The target is a sigma-54 factor interaction domain-containing protein from Planctomycetota.

Target sequence: MSKETDKPELPGTGIRVLIVDDDEAHAQAVAESLERVGYECTVAGSGEKGLSLIEKETYDVVVTDLRMGEIDGLTLLRRTKEELPDAEVILLTGHASVQSALAAGQAGTKRGTGETAQ

Starting binder: SRPEIIISFDKKNGEVRVVRNFLPGAPEEEVFILEQLEKIMPVLFRKRNRDTRVRIYFENGRLQIEPV

Predicted starting complex, target first:
Amino acid sequence: MSKETDKPELPGTGIRVLIVDDDEAHAQAVAESLERVGYECTVAGSGEKGLSLIEKETYDVVVTDLRMGEIDGLTLLRRTKEELPDAEVILLTGHASVQSALAAGQAGTKRGTGETAQ
Amino acid sequence: SRPEIIISFDKKNGEVRVVRNFLPGAPEEEVFILEQLEKIMPVLFRKRNRDTRVRIYFENGRLQIEPV
């Protein structure tokens, strides 16, 4: 069916994003810019806060740093798949291991493809 | 002087194209953030699944994303 969406819609309309990163200044800058193009963003400054949020709210995409204090991105990925099976999870870092995880999870465009979270 | 990327998504074939326009000497922090967005935006675009094109850049140290 064709969509009646030639209205001036922003690219992110209807998409909720959780950004989990202990570098809150960078995460907030990304969130603010994504919000200007219609994404609804929430920033969590720790894995613990991120965990709390996925248990209370629904998100379409969770972006998390791979390495964080006590609760790391892999833990968040596992819990997100359990709590929000339709959510896509993106693992980020500046390390080569993050690049490998993102490559393996290239299907991170779909929440139902749990392997994207690996 | 202004690092930028243009990212587009074509829903017909699911392709993402990225064009990078970085000048030498761009602040490392700005480049890092743009590289993170290169990883994030394709997932966001596919989730919405619409033809999309955005320009992402820094203006006076502030990140800007705008449709183009």

All structures and effects on binding are computed, not measured, and reflect how a structure prediction model judges each interface.

## Mutant 1

The binder receives E29->R + L37->E + Q64->E. L37 grazes target V30, Q64 grazes target R36, and E29 has no stable partner. Predicted binding is reduced, and the starting design remains the parent. The mutant cannot be placed reliably; a charge beside nonpolar V30 is one possible cause.

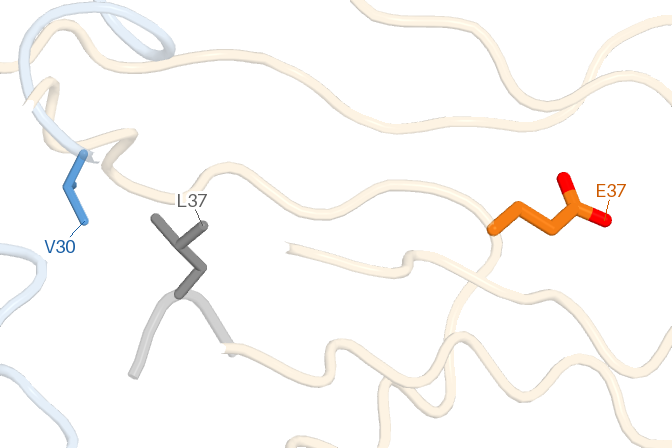
L37->E near target V30, overlaid on the parent's pose, with the old side chain gray, the new one orange and target residues blue. Each close-up shows one of several predicted models, with close polar atoms joined by dashes; the text follows the consensus of the predictions, so the two can differ.

## Mutant 2

In F45->D + I65->E, F45 brushes target Y39, while I65, on the binder's last strand, rests against target S33, L34 and V37. The pair is predicted to weaken binding. No dependable pose emerges, perhaps because carboxylates lose their water poorly against this largely nonpolar surface.

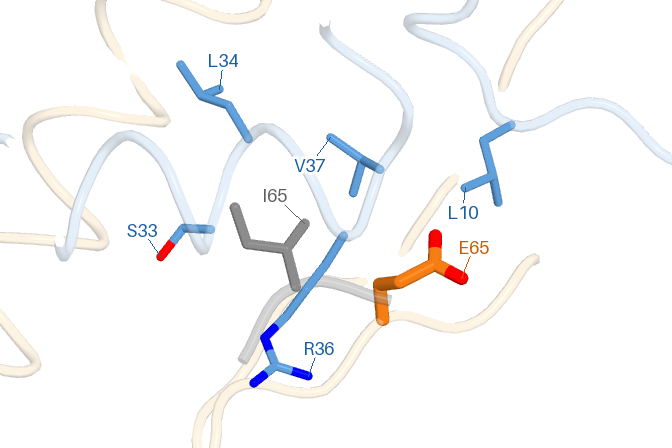
I65->E with target S33, L34 and V37.

## Mutant 3

L44->F + I65->F enlarges both I65 and the helix residue L44, which nestles among target L34, Y39 and V61. This mutant is expected to be a weaker binder. Its placement is uncertain, and either rigid ring may be too bulky.

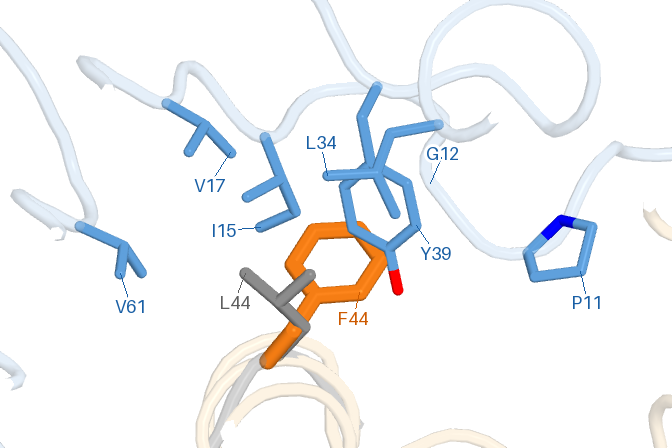
L44->F overlaid on the parent's pose, near target L34, Y39 and V61.

## Mutant 4

Next comes E29->S + Q36->E + I40->A. Q36 lies against target L92, I40 covers target V63, I90 and L92, and E29 is free. The modelled interface deteriorates, leaving no trustworthy pose. Alanine probably leaves that hydrophobic patch underfilled, though its effect is not isolated.

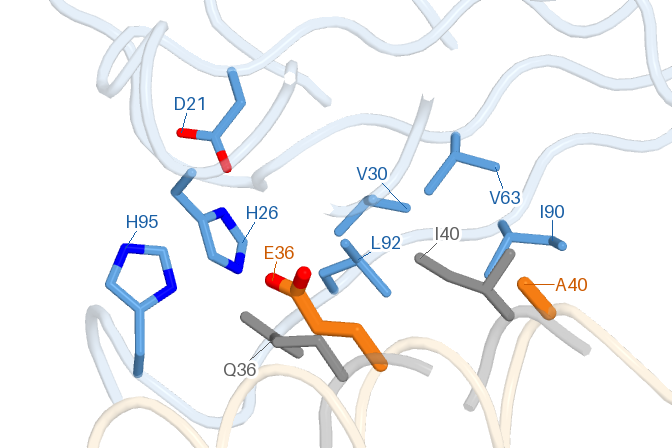
Q36->E and I40->A with target H26, V63, I90 and L92.

## Mutant 5

E29->R + R48->Q pairs the free position with a well-connected one. R48 forms a salt bridge with target E9, hydrogen-bonds to the backbone of L10, P11 and T13, and leans on P11 and I15. Predicted binding is essentially unchanged, so the parent stays. In a shifted pose, R29 finds no partner, while Q48 keeps the target P11 bond and I15 contact and adds a hydrogen bond to Y39. This salt bridge appears dispensable.

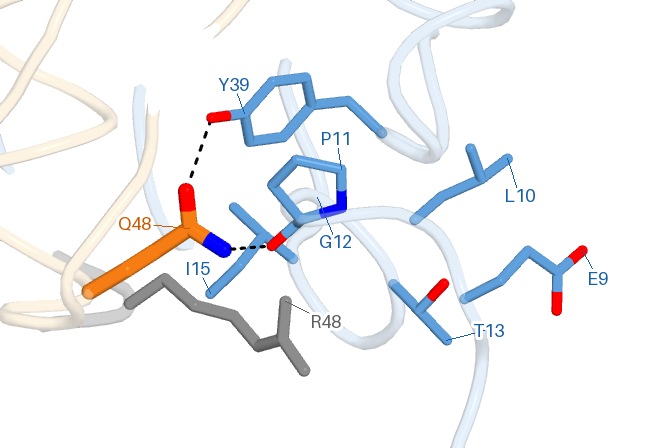
R48->Q with target E9, P11, I15 and Y39.

## Mutant 6

F45->M + Q64->M alters two edge residues, which skim target Y39 and R36 respectively. The modelled interface improves, and this mutant becomes the parent. Both methionines remain peripheral, with M64 also brushing target S33, and binder M41 moves from target L34 to Y39. These small changes do not clearly explain the gain.

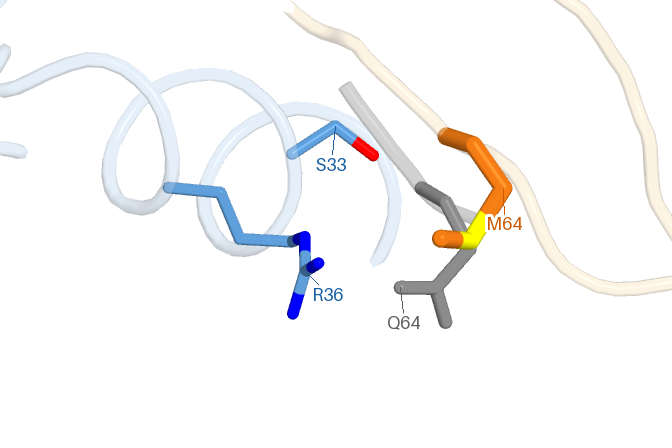
Q64->M with target S33 and R36.

## Mutant 7

In V43->F + E66->Q, V43 sits against target V61, E88 and I90, and E66 only grazes target V37. The substitutions are predicted to be severely damaging. No reliable pose is found, plausibly because a phenyl ring overfills the space that valine occupies.

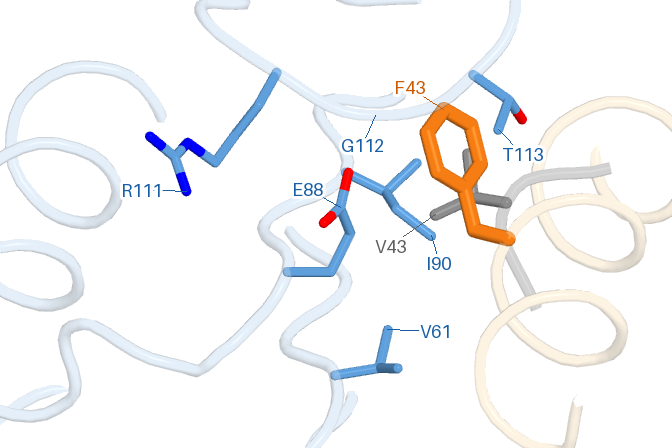
V43->F with target V61, E88 and I90.

## Mutant 8

R48->Y + L63->F introduces two aromatics. R48 bonds to the backbone of target P11 and T13; L63 touches target V30 and S33, with a backbone hydrogen bond to S33. Predicted binding is greatly reduced. The mutant has no settled position, and crowding at either site could be responsible.

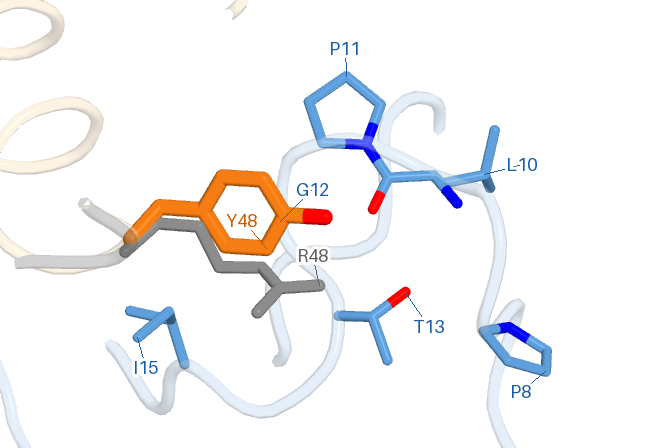
R48->Y overlaid on the parent's pose, near target P11, T13 and I15.

## Mutant 9

F32->A + Q36->E changes F32, which lies on target G94, and Q36, which now hydrogen-bonds to target H26 and touches L92. The pair is predicted to strengthen binding and is carried forward. A32 merely brushes target H95, while E36 keeps both partners and sits more snugly against H26. A carboxylate may suit that histidine, which makes I40->A the likelier problem in mutant 4.

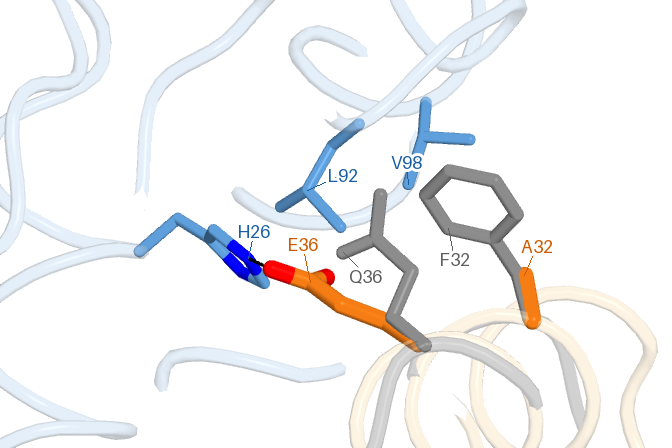
Q36->E and F32->A with target H26, L92 and V98, the parent overlaid on the new pose.

## Mutant 10

With F58->Y + M64->L, F58 has no lasting target contact and M64 skims target S33 and R36. A weaker binder is expected, and the parent is kept. Y58 and L64 behave like the residues they replace, so the contacts offer no explanation.

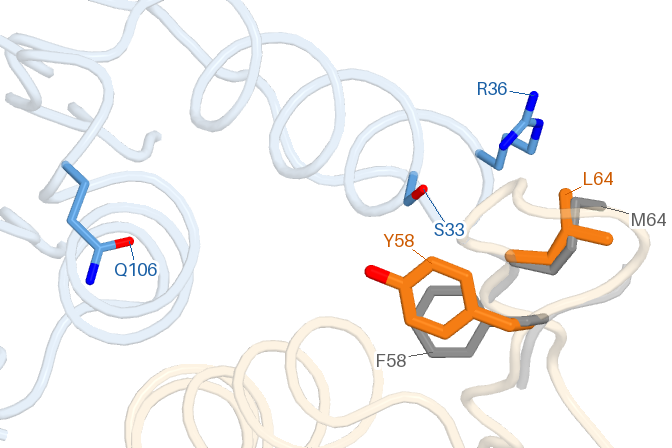
M64->L and F58->Y with target S33, R36 and Q106.

## Mutant 11

The substitutions are E35->L + K39->R + I65->M. E35 has no stable partner, K39 grazes target I90, and I65 covers target S33, L34 and V37. Predicted binding is improved, giving a new parent. M65 keeps those partners, R39 brushes target I90 and L92, and L35 makes no steady contact. The pose shifts, bringing binder M64 against target R36. Flexible methionine may ease this adjustment, but the credit cannot be divided.

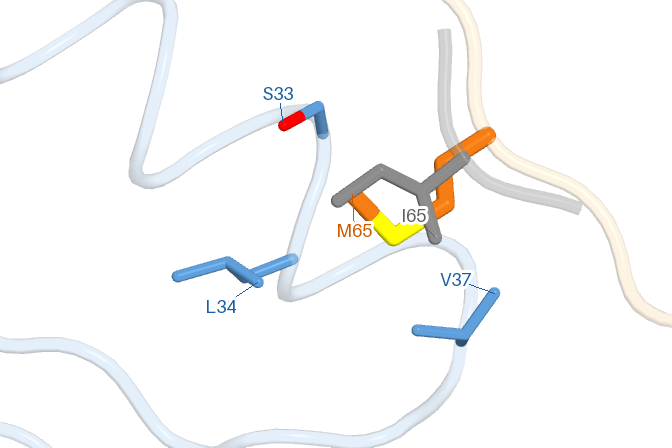
I65->M with target S33, L34 and V37.

## Mutant 12

I40->E + R48->Q replaces I40, on target V63, I90 and L92, and R48, which pairs with target E9 and bonds to the nearby backbone. The modelled interface deteriorates sharply, and no credible pose remains. Since Q48 was tolerated in mutant 5, burying a charge at position 40 is the probable cause.

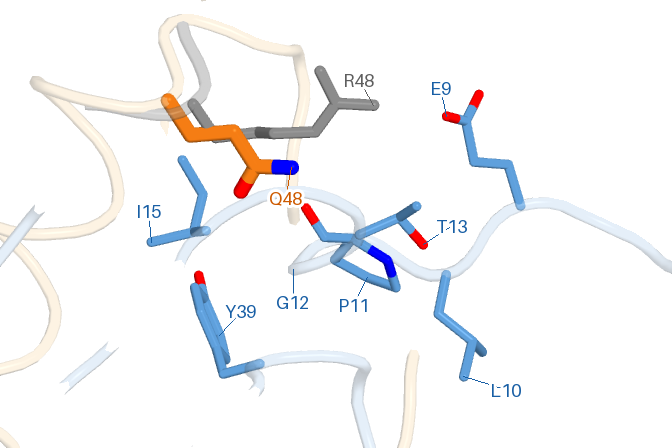
R48->Q overlaid on the parent's pose, near target E9, P11 and I15.

## Mutant 13

R39->M + R48->A removes two arginines: R39 skims target I90 and L92, and R48 engages target E9, P11, T13 and I15. The change is predicted to be advantageous, and the mutant takes over as parent. M39 settles on target L92, a good match for a nonpolar chain. A48 keeps only I15, while binder R50 gains a hydrogen bond to the target P11 backbone. R50 may be taking over the loop that R48 vacates.

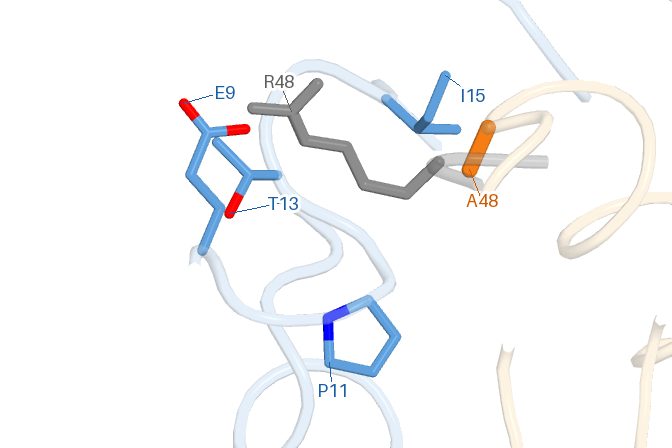
R48->A with target E9, P11, T13 and I15.

## Mutant 14

In R46->E + R50->L, R46 has no steady partner. R50, in a binder loop, forms a salt bridge with target E9 and lies along P11 and T13, hydrogen-bonding to their backbone. This mutant is expected to be a much weaker binder. E46 stays free and L50 only grazes P11. Leucine cannot supply arginine's charge or side-chain hydrogen bonds, which likely explains the loss.

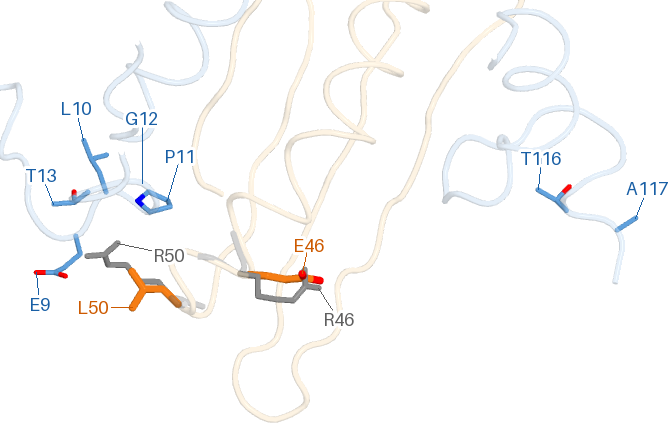
R50->L and R46->E with target E9, P11 and T13.

## Mutant 15

V16->H + M39->W + M65->L changes V16, which lacks a stable partner, M39 on target L92, and M65 on target S33, L34 and V37. The set is predicted to be tolerated without a clear gain, so the parent stands. H16 brushes target T113 and G114, W39 hydrogen-bonds to the L91 backbone, and L65 keeps S33 and V37 but loses L34. Gains and losses may cancel.

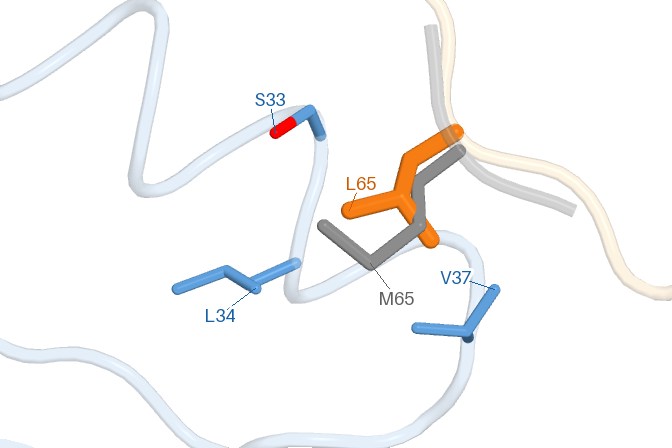
M65->L with target S33, L34 and V37.

## Mutant 16

N13->K + R50->G alters N13, which makes no lasting contact, and R50, which holds target E9, P11 and T13. Predicted binding is drastically reduced. Neither new residue engages the target. Together with mutant 14, this points to the R50 side chain as an anchor, though glycine may also loosen the binder's loop.

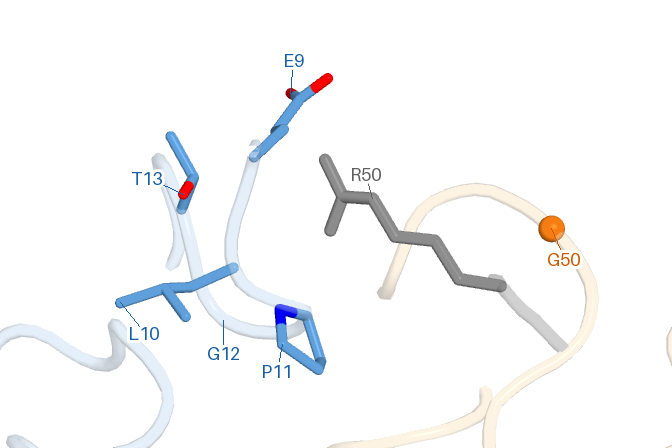
R50->G with target E9, P11 and T13.

## Mutant 17

In L44->I + M65->S, L44 reaches target V17, L34, Y39 and V61, and M65 covers target S33, L34 and V37. The pair is predicted to weaken binding. I44 no longer reaches V17, and S65 hydrogen-bonds to S33 but leaves L34 and V37. The salt bridge from binder R50 to target E9 also disappears. The new polar bonds apparently cannot repay these losses.

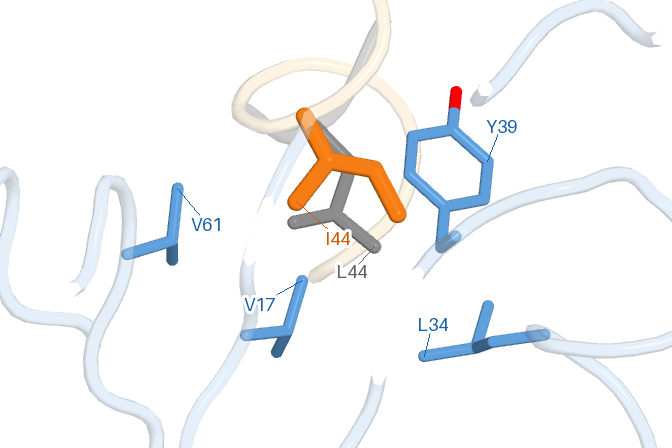
L44->I with target V17, L34, Y39 and V61.

## Mutant 18

For E15->M + E28->N + L63->R, E15 is free, E28 touches target V98 and hydrogen-bonds to Q99, and L63 rests on target S33. The modelled interface deteriorates markedly. M15 and N28 have no steady partners, R63 lies against target A29, and the pose shifts, separating binder V31 from target L102. Either the shorter chain at 28 or the charge at 63 could be responsible.

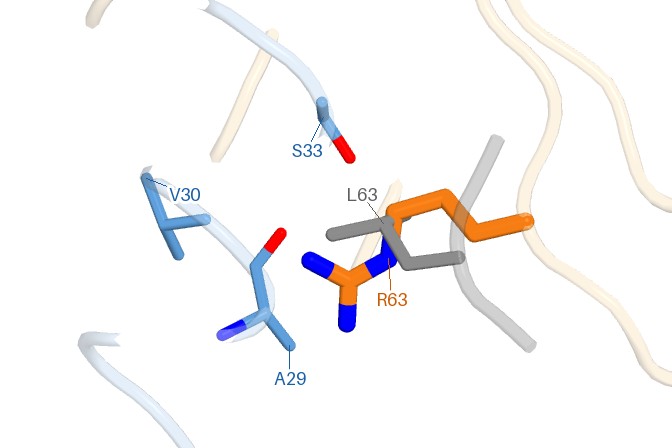
L63->R with target A29, V30 and S33.

## What the predictions favor

The best design is mutant 13, predicted to bind far better than the start and modelled with a confident interface. It carries F32->A + E35->L + Q36->E + K39->M + F45->M + R48->A + Q64->M + I65->M.

Final binder: SRPEIIISFDKKNGEVRVVRNFLPGAPEEEVAILLELEMIMPVLMRKANRDTRVRIYFENGRLMMEPV

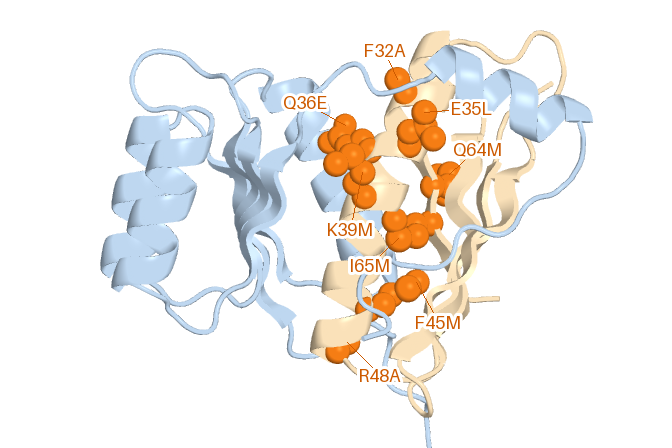
The final complex, with the target pale blue, the binder pale orange and side chains that differ from the start as orange spheres.

The predictions favor a binder helix with a closely fitted aliphatic face: I40 on target V63, I90 and L92, V43 on V61, E88 and I90, and L44 among V17, L34, Y39 and V61. Binder M39 and M41 flank this core. On the last strand, position 65 suits methionine or another medium aliphatic chain against target S33, L34 and V37, with L63 and M64 alongside.

Around this core, the models favor binder R50 for target E9 and the P11 and T13 backbone, with alanine sufficient at position 48. Binder E36 bonds to target H26, and K47 to the D86 backbone. Near the helix's start, binder E28 bonds to target Q99, while V31 and L35 cover V98 and its neighbors.

Predicted binding falls in mutants that put aromatics at 43, 44, 63 or 65, small or charged residues at 40 or 65, or leucine or glycine at 50. Each of these came with other substitutions, so the lessons repeated at 40, 50 and 65 are the best supported.